# Designing a minibinder for a TlpA family protein

The target is a TlpA disulfide reductase family protein from Mycobacteriales, possibly a single domain of it. Its binding site consists mostly of loops, with nonpolar side chains bordered by charged ones.

Target sequence: MPTLSGVMARCLGSSQPVDVGAAVAGAPTLLNLWASWCAPCREEMPVLDAYTDTPGAVRVIGVDVRDRPSSAAALVRDLNIGYPSFTDADAVAGALRAPQLLPLSYLVDTDGSVRRLPMQVLRDVDEVTETVAAALGERQRP

Starting binder, 70 residues: RSFLEYFEKEEDRKVLNEVFKHFPGFSFRDLSEDQKEIVYFAVQQYKEGNISFDKLLKQVERVVRESAEN

Co-folded model of the target and the binder:
């Protein structure tokens, strides 16, 4: 399984690079790979934002790839997205060995294990909830 | 999961068949389940107008090359 420890990225709005593995530690995290030029990503991001408001939602962090940081920042403002994103974060996609298709979502569990979620455009909060719950349930099976 | 289970619609099969003309001797059944999902998603993104045919071809090419190396 890929590891995010030692992978450096910066959050939108910050000049401080962080270790991505440390940033996702301590709680299950949905990493959403996106770009400002990606039309289905633009459709999905408000759904993810609404999901973060639901009880029991896992932490959501965006991963902006193959994009200009200024364009990424503009989209986040235009869509009024409340969850954080890494910007200029191609190193994260590389560490995940992500295919070059967008959008993609990965679930990082508390033990650091990483799983790619089913490749689909997430269309509503129930779909996000069900997909995340199924992924967490599979990891917790004896 | 078989080719027909992924590509039940005739239009989807036509798209993938055009792509595979560029990879003679290659079989979809030889792909891992992960690789099959990548190809399926790429076809859907192409049909939705989100990627070009050239981009779809590049995605399948990468999958085929990885499969041949294993």
């Amino acid at each position: 399984m890929p590891t995010l420890s030692g992978v450096m990225a910066r959050c939108l709005g910050s000049s401080q690079p962080v270790d991505v593995g440390a940033a996702v530690a301590g709680a299950p995290t949905l990493l959403n790979l996106w770009a400002s030029w990606c039309a289905p990503c633009r459709e999905e991001m408000p759904v993810l934002d609404a999901y973060t408001d639901t009880p029991g939602a896992v932490r959501v962090i965006g991963v902006d790839v193959r994009d200009r940081p200024s364009s990424a920042a503009a989209l986040v403002r235009d869509l009024n997205i409340g969850y954080p994103s890494f910007t200029d974060a191609d190193a994260v996609a590389g560490a995940l060995r992500a295919p070059q298709l967008l959008p993609l979502s990965y679930l990082v569990d508390t033990d650091g294990s990483v799983r790619r979620l089913p490749m689909q455009v997430l269309r509503d909060v129930d779909e996000v909830t069900e997909t995340v719950a199924a992924a967490l349930g599979e990891r917790q099976r004896p | 999961r078989s080719f027909l289970e992924y590509f039940e619609k005739e239009e989807d099969r036509k798209v993938l068949n055009e792509v595979f003309k560029h990879f003679p001797g290659f079989s979809f059944r030889d792909l891992s389940e992960d690789q099959k999902e990548i190809v399926y998603f790429a076809v859907q993104q192409y049909k939705e107008g989100n990627i070009s045919f050239d981009k779809l071809l590049k995605q399948v090419e990468r999958v085929v090359r990885e499969s041949a190396e294993n």

All structures and outcomes here come from computational predictions judged at the interface, and none is measured.

At the start, binder helix 2 lays I38, F41 and A42 against a patch that includes target P99, L101 and M119, while its D34 and E37 form salt bridges with target R116. Binder helix 3 meets target Q100 and L101. Each design edits the current lead, meaning the best binder so far.

## Helix 2 and the target's M119 loop

Q: Compare a design carrying E37G, Q59R and R62P with the starting binder: which is predicted to bind more tightly?

A: The starting binder, by far. Its E37 pairs with target R116 and hydrogen-bonds to the backbone of target M119, while its Q59 and R62 meet target Q100. The variant cannot be placed reliably. Glycine removes the acidic side chain and proline may disrupt helix 3, but their effects cannot be separated.

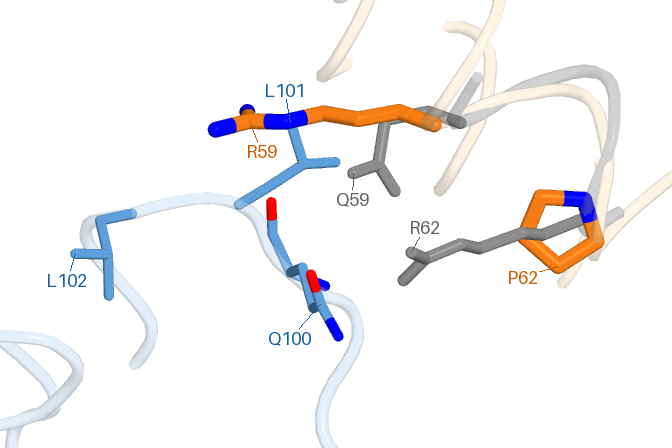
Q59R and R62P near target Q100, L101 and L102, with old side chains gray, new ones orange and target residues blue. Throughout, dashed lines are the polar contacts of just the one model drawn; the text goes by what most predictions agree on, which may be fewer bonds.

Q: Should I38R, F41Y and R62A go into the affinity-maturation round?

A: No; predicted binding falls sharply, and no dependable pose emerges. Binder I38 rests on target P99 and M119, and binder F41 on target L101, L102, M119 and Q120. A charge and a hydroxyl probably suit this greasy patch poorly.

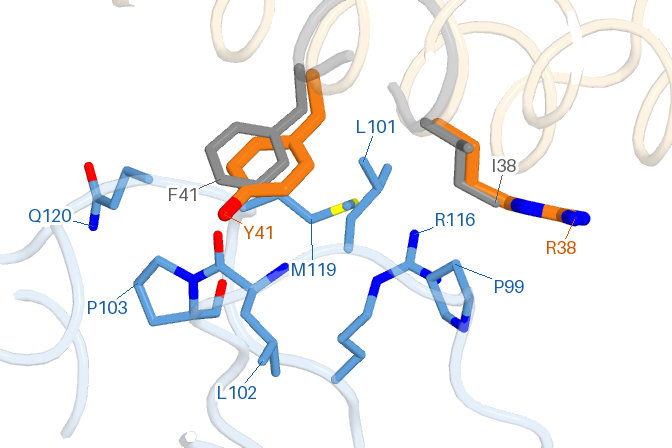
F41Y and I38R near target P99, L101 and M119.

Q: Imagine the current lead with only D34W, E37R and I38L changed. How would its predicted affinity compare?

A: It would be much lower, with the binding position uncertain. Both acids that paired with target R116 disappear, and the new arginine could repel it. The effect of leucine at binder position 38 is hidden among these changes.

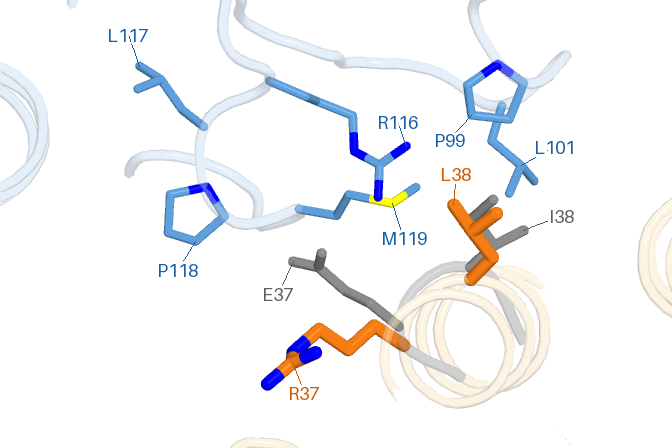
E37R and I38L near target P99, R116 and M119.

Q: Which is expected to bind more tightly, the current lead or a design with F41L and K55L?

A: The current lead, by a wide margin; the variant finds no convincing pose. Binder K55 only grazes target Q100, so the likelier cause is losing the broad aromatic surface of binder F41.

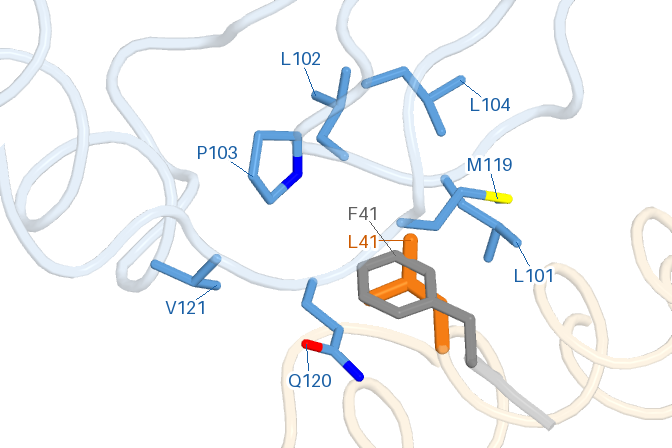
F41L near target L101, L102, M119 and Q120.

## Both helices along the target's Q100 loop

Q: Do L4E, P24G and R62D belong in the maturation round?

A: Yes; they improve predicted binding, and all three carry forward. Binder position 62 gives up its contact with target Q100, and binder Q59 now packs against that residue. Binder positions 4 and 24 have no lasting target contact before or after, so the contacts do not clearly explain the gain.

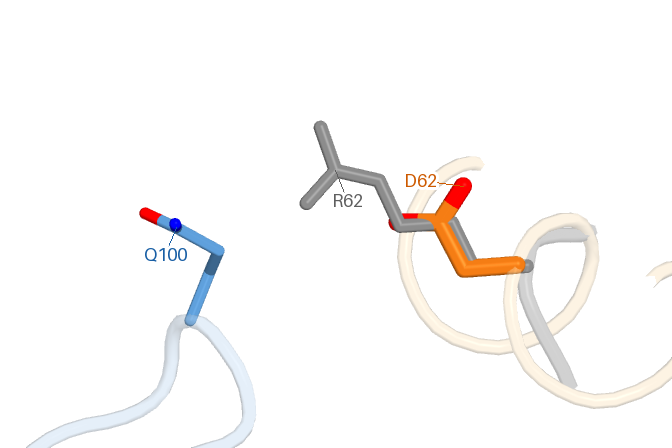
R62D beside target Q100.

Q: Suppose the new lead takes on E37R, I38F and A42L. What happens to its modelled affinity?

A: It drops steeply, leaving no trustworthy pose. The charge reversal again removes a salt bridge with target R116. The larger nonpolar side chains may also crowd target P99, L101 and M119, where the smaller originals fit.

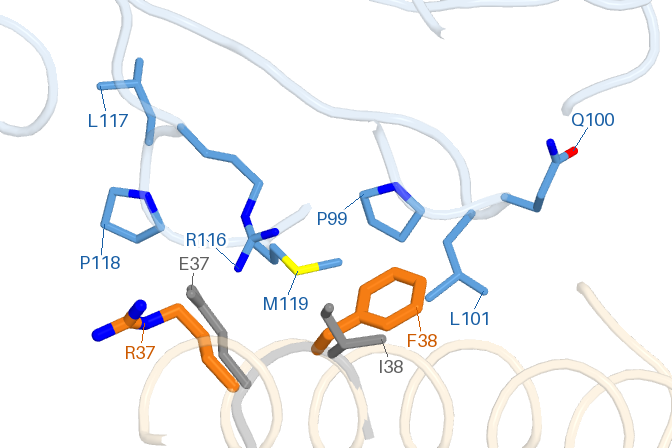
E37R and I38F near target P99, R116 and M119.

Q: Set a design with I38L and K55R beside the current lead: which has the stronger predicted binding?

A: The current lead, by far, and the variant's placement is unresolved. In the lead, binder K55 hydrogen-bonds to the backbone of target Q100, and binder I38 sits on target P99 and M119. Both edits preserve chemical character, which suggests that shape matters at one or both positions.

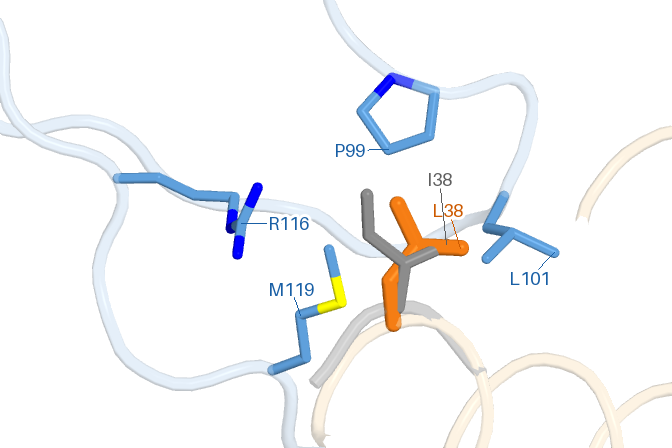
I38L near target P99, L101 and M119.

Q: Should I38T, F41M and K55M be carried forward?

A: No; they severely undermine modelled binding, and no reliable complex results. Threonine brings polarity toward target P99 and M119, F41M trades a rigid ring for a flexible chain, and K55M removes the amine that bonds to target Q100. Any of these could contribute.

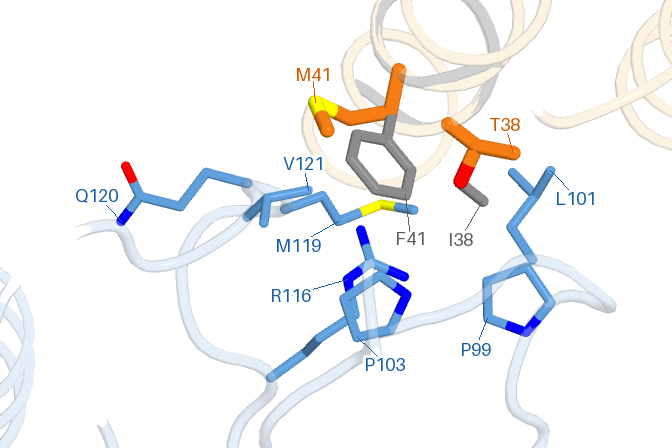
F41M and I38T near target P99, L101 and M119.

Q: Picture a design differing from the current lead by I51M, Q59E and E66R. How would its computed affinity compare?

A: It would be far lower, with no settled pose. Binder Q59 hydrogen-bonds to the backbone of target Q100, and glutamate lacks its donor group. Binder E66 forms a salt bridge with target R97, which arginine might repel. Binder I51 only brushes target L101, making it a less obvious cause.

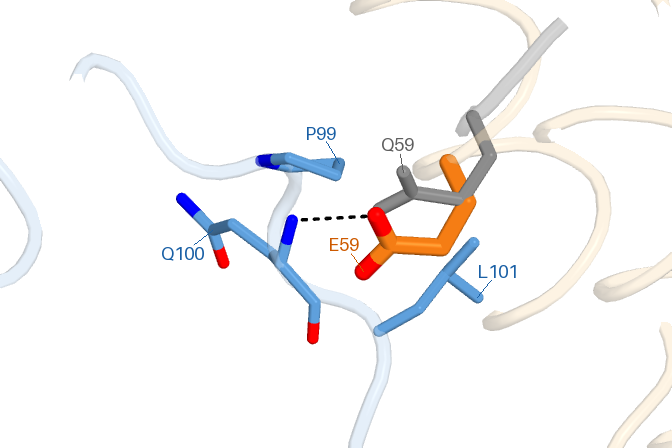
Q59E near target P99, Q100 and L101.

Q: Which is predicted to hold the target more tightly, the current lead or a design with A42L, K55H, Q59P and E66R?

A: The current lead, by a large margin; the variant cannot be positioned with confidence. These edits replace residues contacting target R97, Q100 and L101 all at once. Proline may distort helix 3, and leucine may crowd target L101.

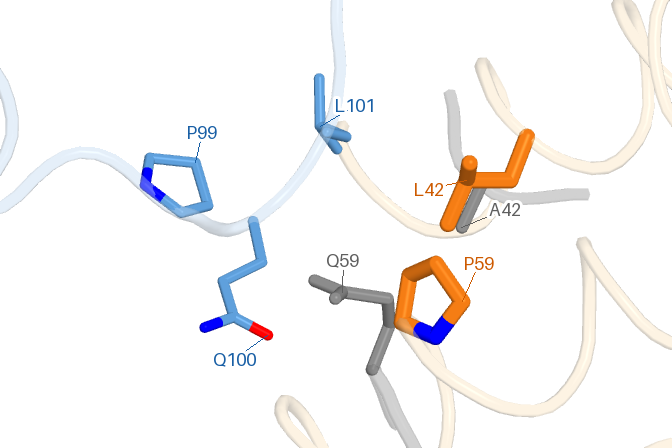
Q59P and A42L near target P99, Q100 and L101.

## The target's L101 patch and P40 edge

Q: Should I38V, N50Y and Q59V enter the maturation round?

A: Yes; predicted binding improves, and this design becomes the current lead. Binder V38 still touches target P99 and M119, perhaps because valine, like isoleucine, is nonpolar and branches close to the backbone. Where binder N50 met only target P40, Y50 also reaches target A39 and hydrogen-bonds to target E43.

Binder V59 keeps target L101 but loses glutamine's contacts with target Q100, and binder F41 lets go of target L102. The broader tyrosine contact may outweigh these losses, although no edit is tested alone.

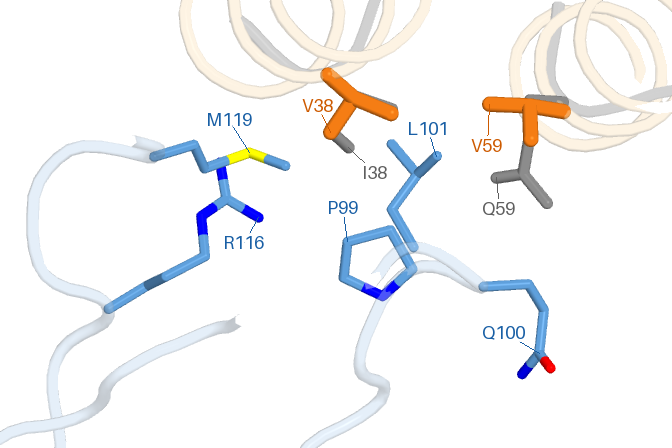
I38V and Q59V near target P99, Q100, L101 and M119.

Q: Imagine adding just A42G and R65K. How would predicted affinity compare with the current lead's?

A: It would be higher, and both edits are kept. Binder A42 rested against target L101, which glycine hardly reaches, and binder position 65 makes no stable target contact either way. The contacts do not account for this improvement.

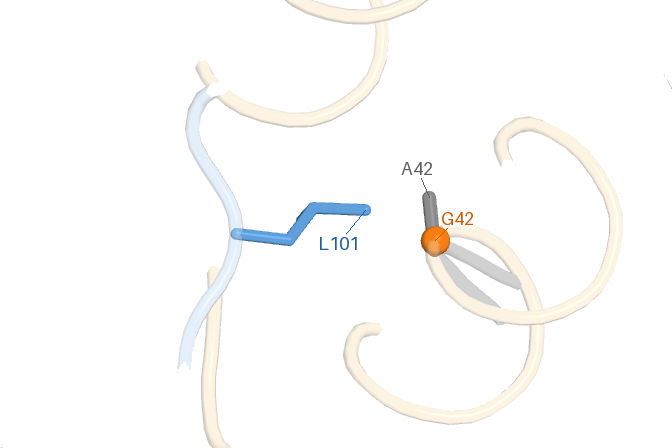
A42G beside target L101.

Q: Compare a design carrying D34Q, E37D, Q45L and V59T with the current lead: which binds more tightly in the prediction?

A: The current lead, by far. Aspartate is one carbon shorter than glutamate, and binder D37 only skims target R116 and M119, losing the salt bridge, hydrogen bond and packing of E37. This is the likeliest cause, since other contacts hold up: binder Q34 retains a backbone hydrogen bond to target R116, and binder L45 and T59 both lie against target L101. Binder Y50 even regains its bond to target E43, absent in the current lead.

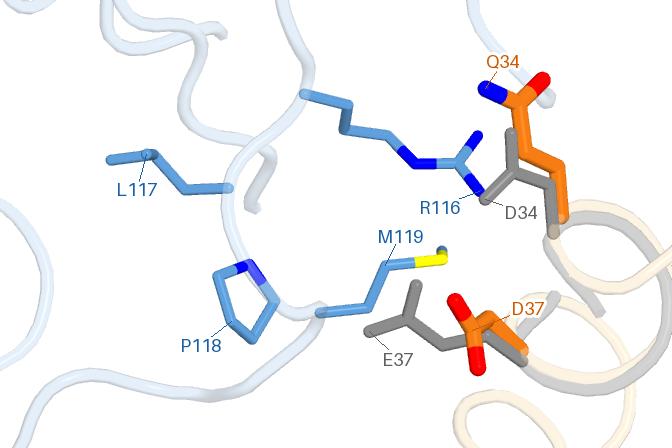
E37D and D34Q near target R116, P118 and M119.

Q: Are F41W and Y50N worth taking into the maturation round?

A: No; predicted binding weakens. Tryptophan keeps phenylalanine's contacts and adds target V121, while asparagine keeps target P40 but loses target A39. Either the lost tyrosine surface or the bulkier ring could be responsible.

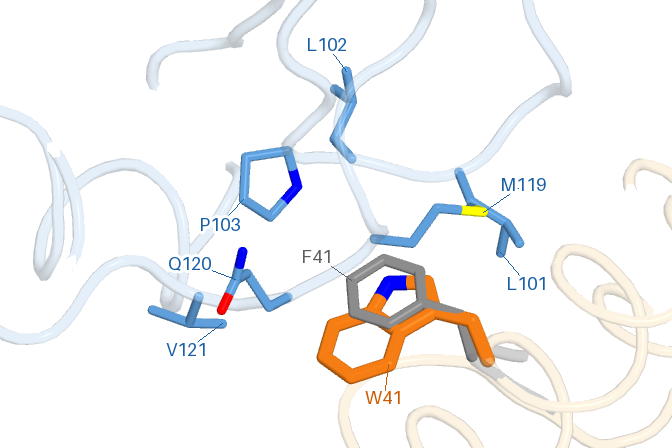
F41W near target L101, M119, Q120 and V121.

## Helix 2 and its surroundings

Q: If a design differs from the current lead only by Q35N and K58G, how does its expected affinity compare?

A: It is roughly unchanged, and the current lead stays. Neither position has a steady hold on the target before or after, which fits the neutral result.

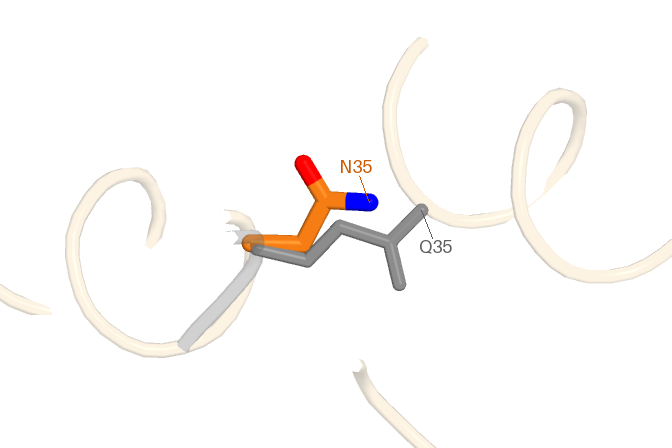
Q35N, with no target residue near enough to show.

Q: Which has the tighter modelled binding, the current lead or a design with E8A, F20K, K36L and Q44N?

A: The edited design, which becomes the current lead. None of these positions contacts the target consistently in either form, but binder V59 now touches target Q100 as well as L101. A subtle adjustment of the helices is possible, though the contacts cannot identify which edit helps.

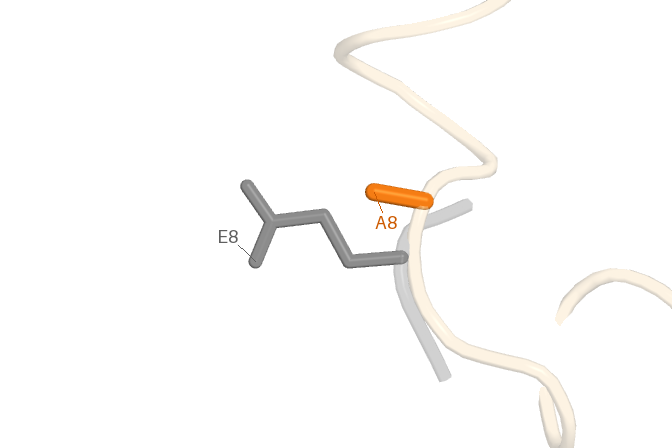
E8A, with no target residue near enough to show.

Q: Should E37I, F41L, Y50K and V59I go into the maturation round?

A: No; predicted binding is far weaker, and the pose shifts. Binder I37 and L41 find new packing, but the salt bridge to target R116 and the hydrogen bond to target M119 vanish. Binder K50 meets the target's W37 instead of its A39 and P40, binder I59 scarcely reaches target L101, and binder D34 and V38 lose their contacts. The new packing apparently cannot replace the original anchors.

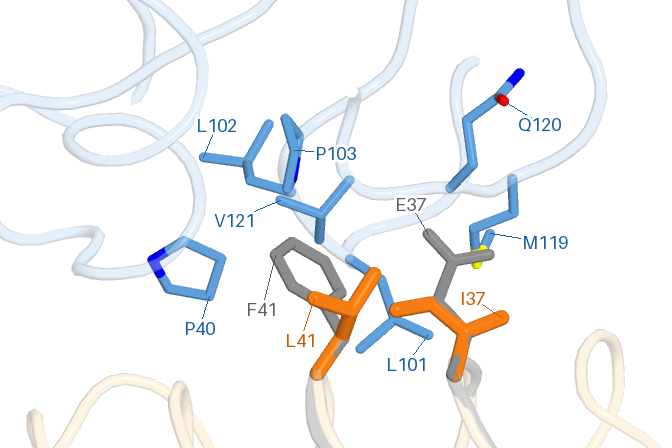
F41L and E37I near target P40, L101, M119 and V121.

## The interface as a whole

The best design overall is the lead produced by E8A, F20K, K36L and Q44N. It also carries L4E, P24G, I38V, A42G, N50Y, Q59V, R62D and R65K. Its predicted binding is far better than the starting binder's, and its interface is modelled with confidence.

Final sequence: RSFEEYFAKEEDRKVLNEVKKHFGGFSFRDLSEDQLEVVYFGVNQYKEGYISFDKLLKVVEDVVKESAEN

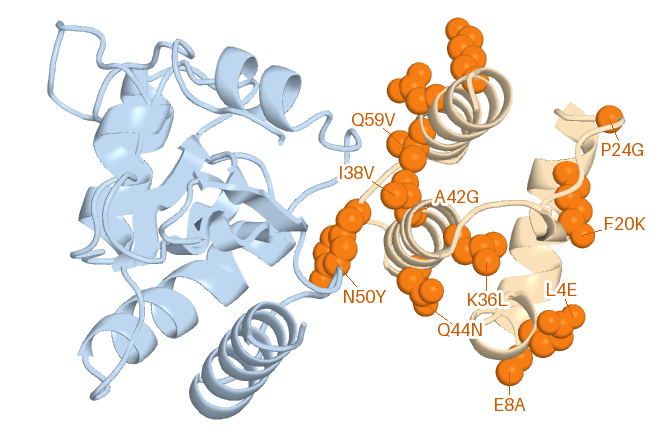
The whole final complex, with the target pale blue, the binder pale orange and side chains that differ from the start as orange spheres.

On binder helix 2, the predictions favor glutamate at 37, long enough to reach both target R116 and the backbone of target M119, supported by a backbone hydrogen bond from binder D34 to target R116. They favor a compact, branched, nonpolar residue such as valine at 38, against target P99 and M119. Phenylalanine suits position 41, across target L101, M119 and Q120, with a very small residue at 42.

Around this center, the favored binder has tyrosine at 50 against target A39 and P40, lysine at 55 bonding to the backbone of target Q100, and valine at 59 against target Q100 and L101. Its E66 and E69 pair with target R97.

Because the edits come in groups, each preference is an inference. With that caution, the predictions argue against shortening or replacing binder E37, adding bulk or polarity at 38, swapping out F41 or K55, enlarging position 42, putting proline in helix 3, or facing the target's arginines with positive charges.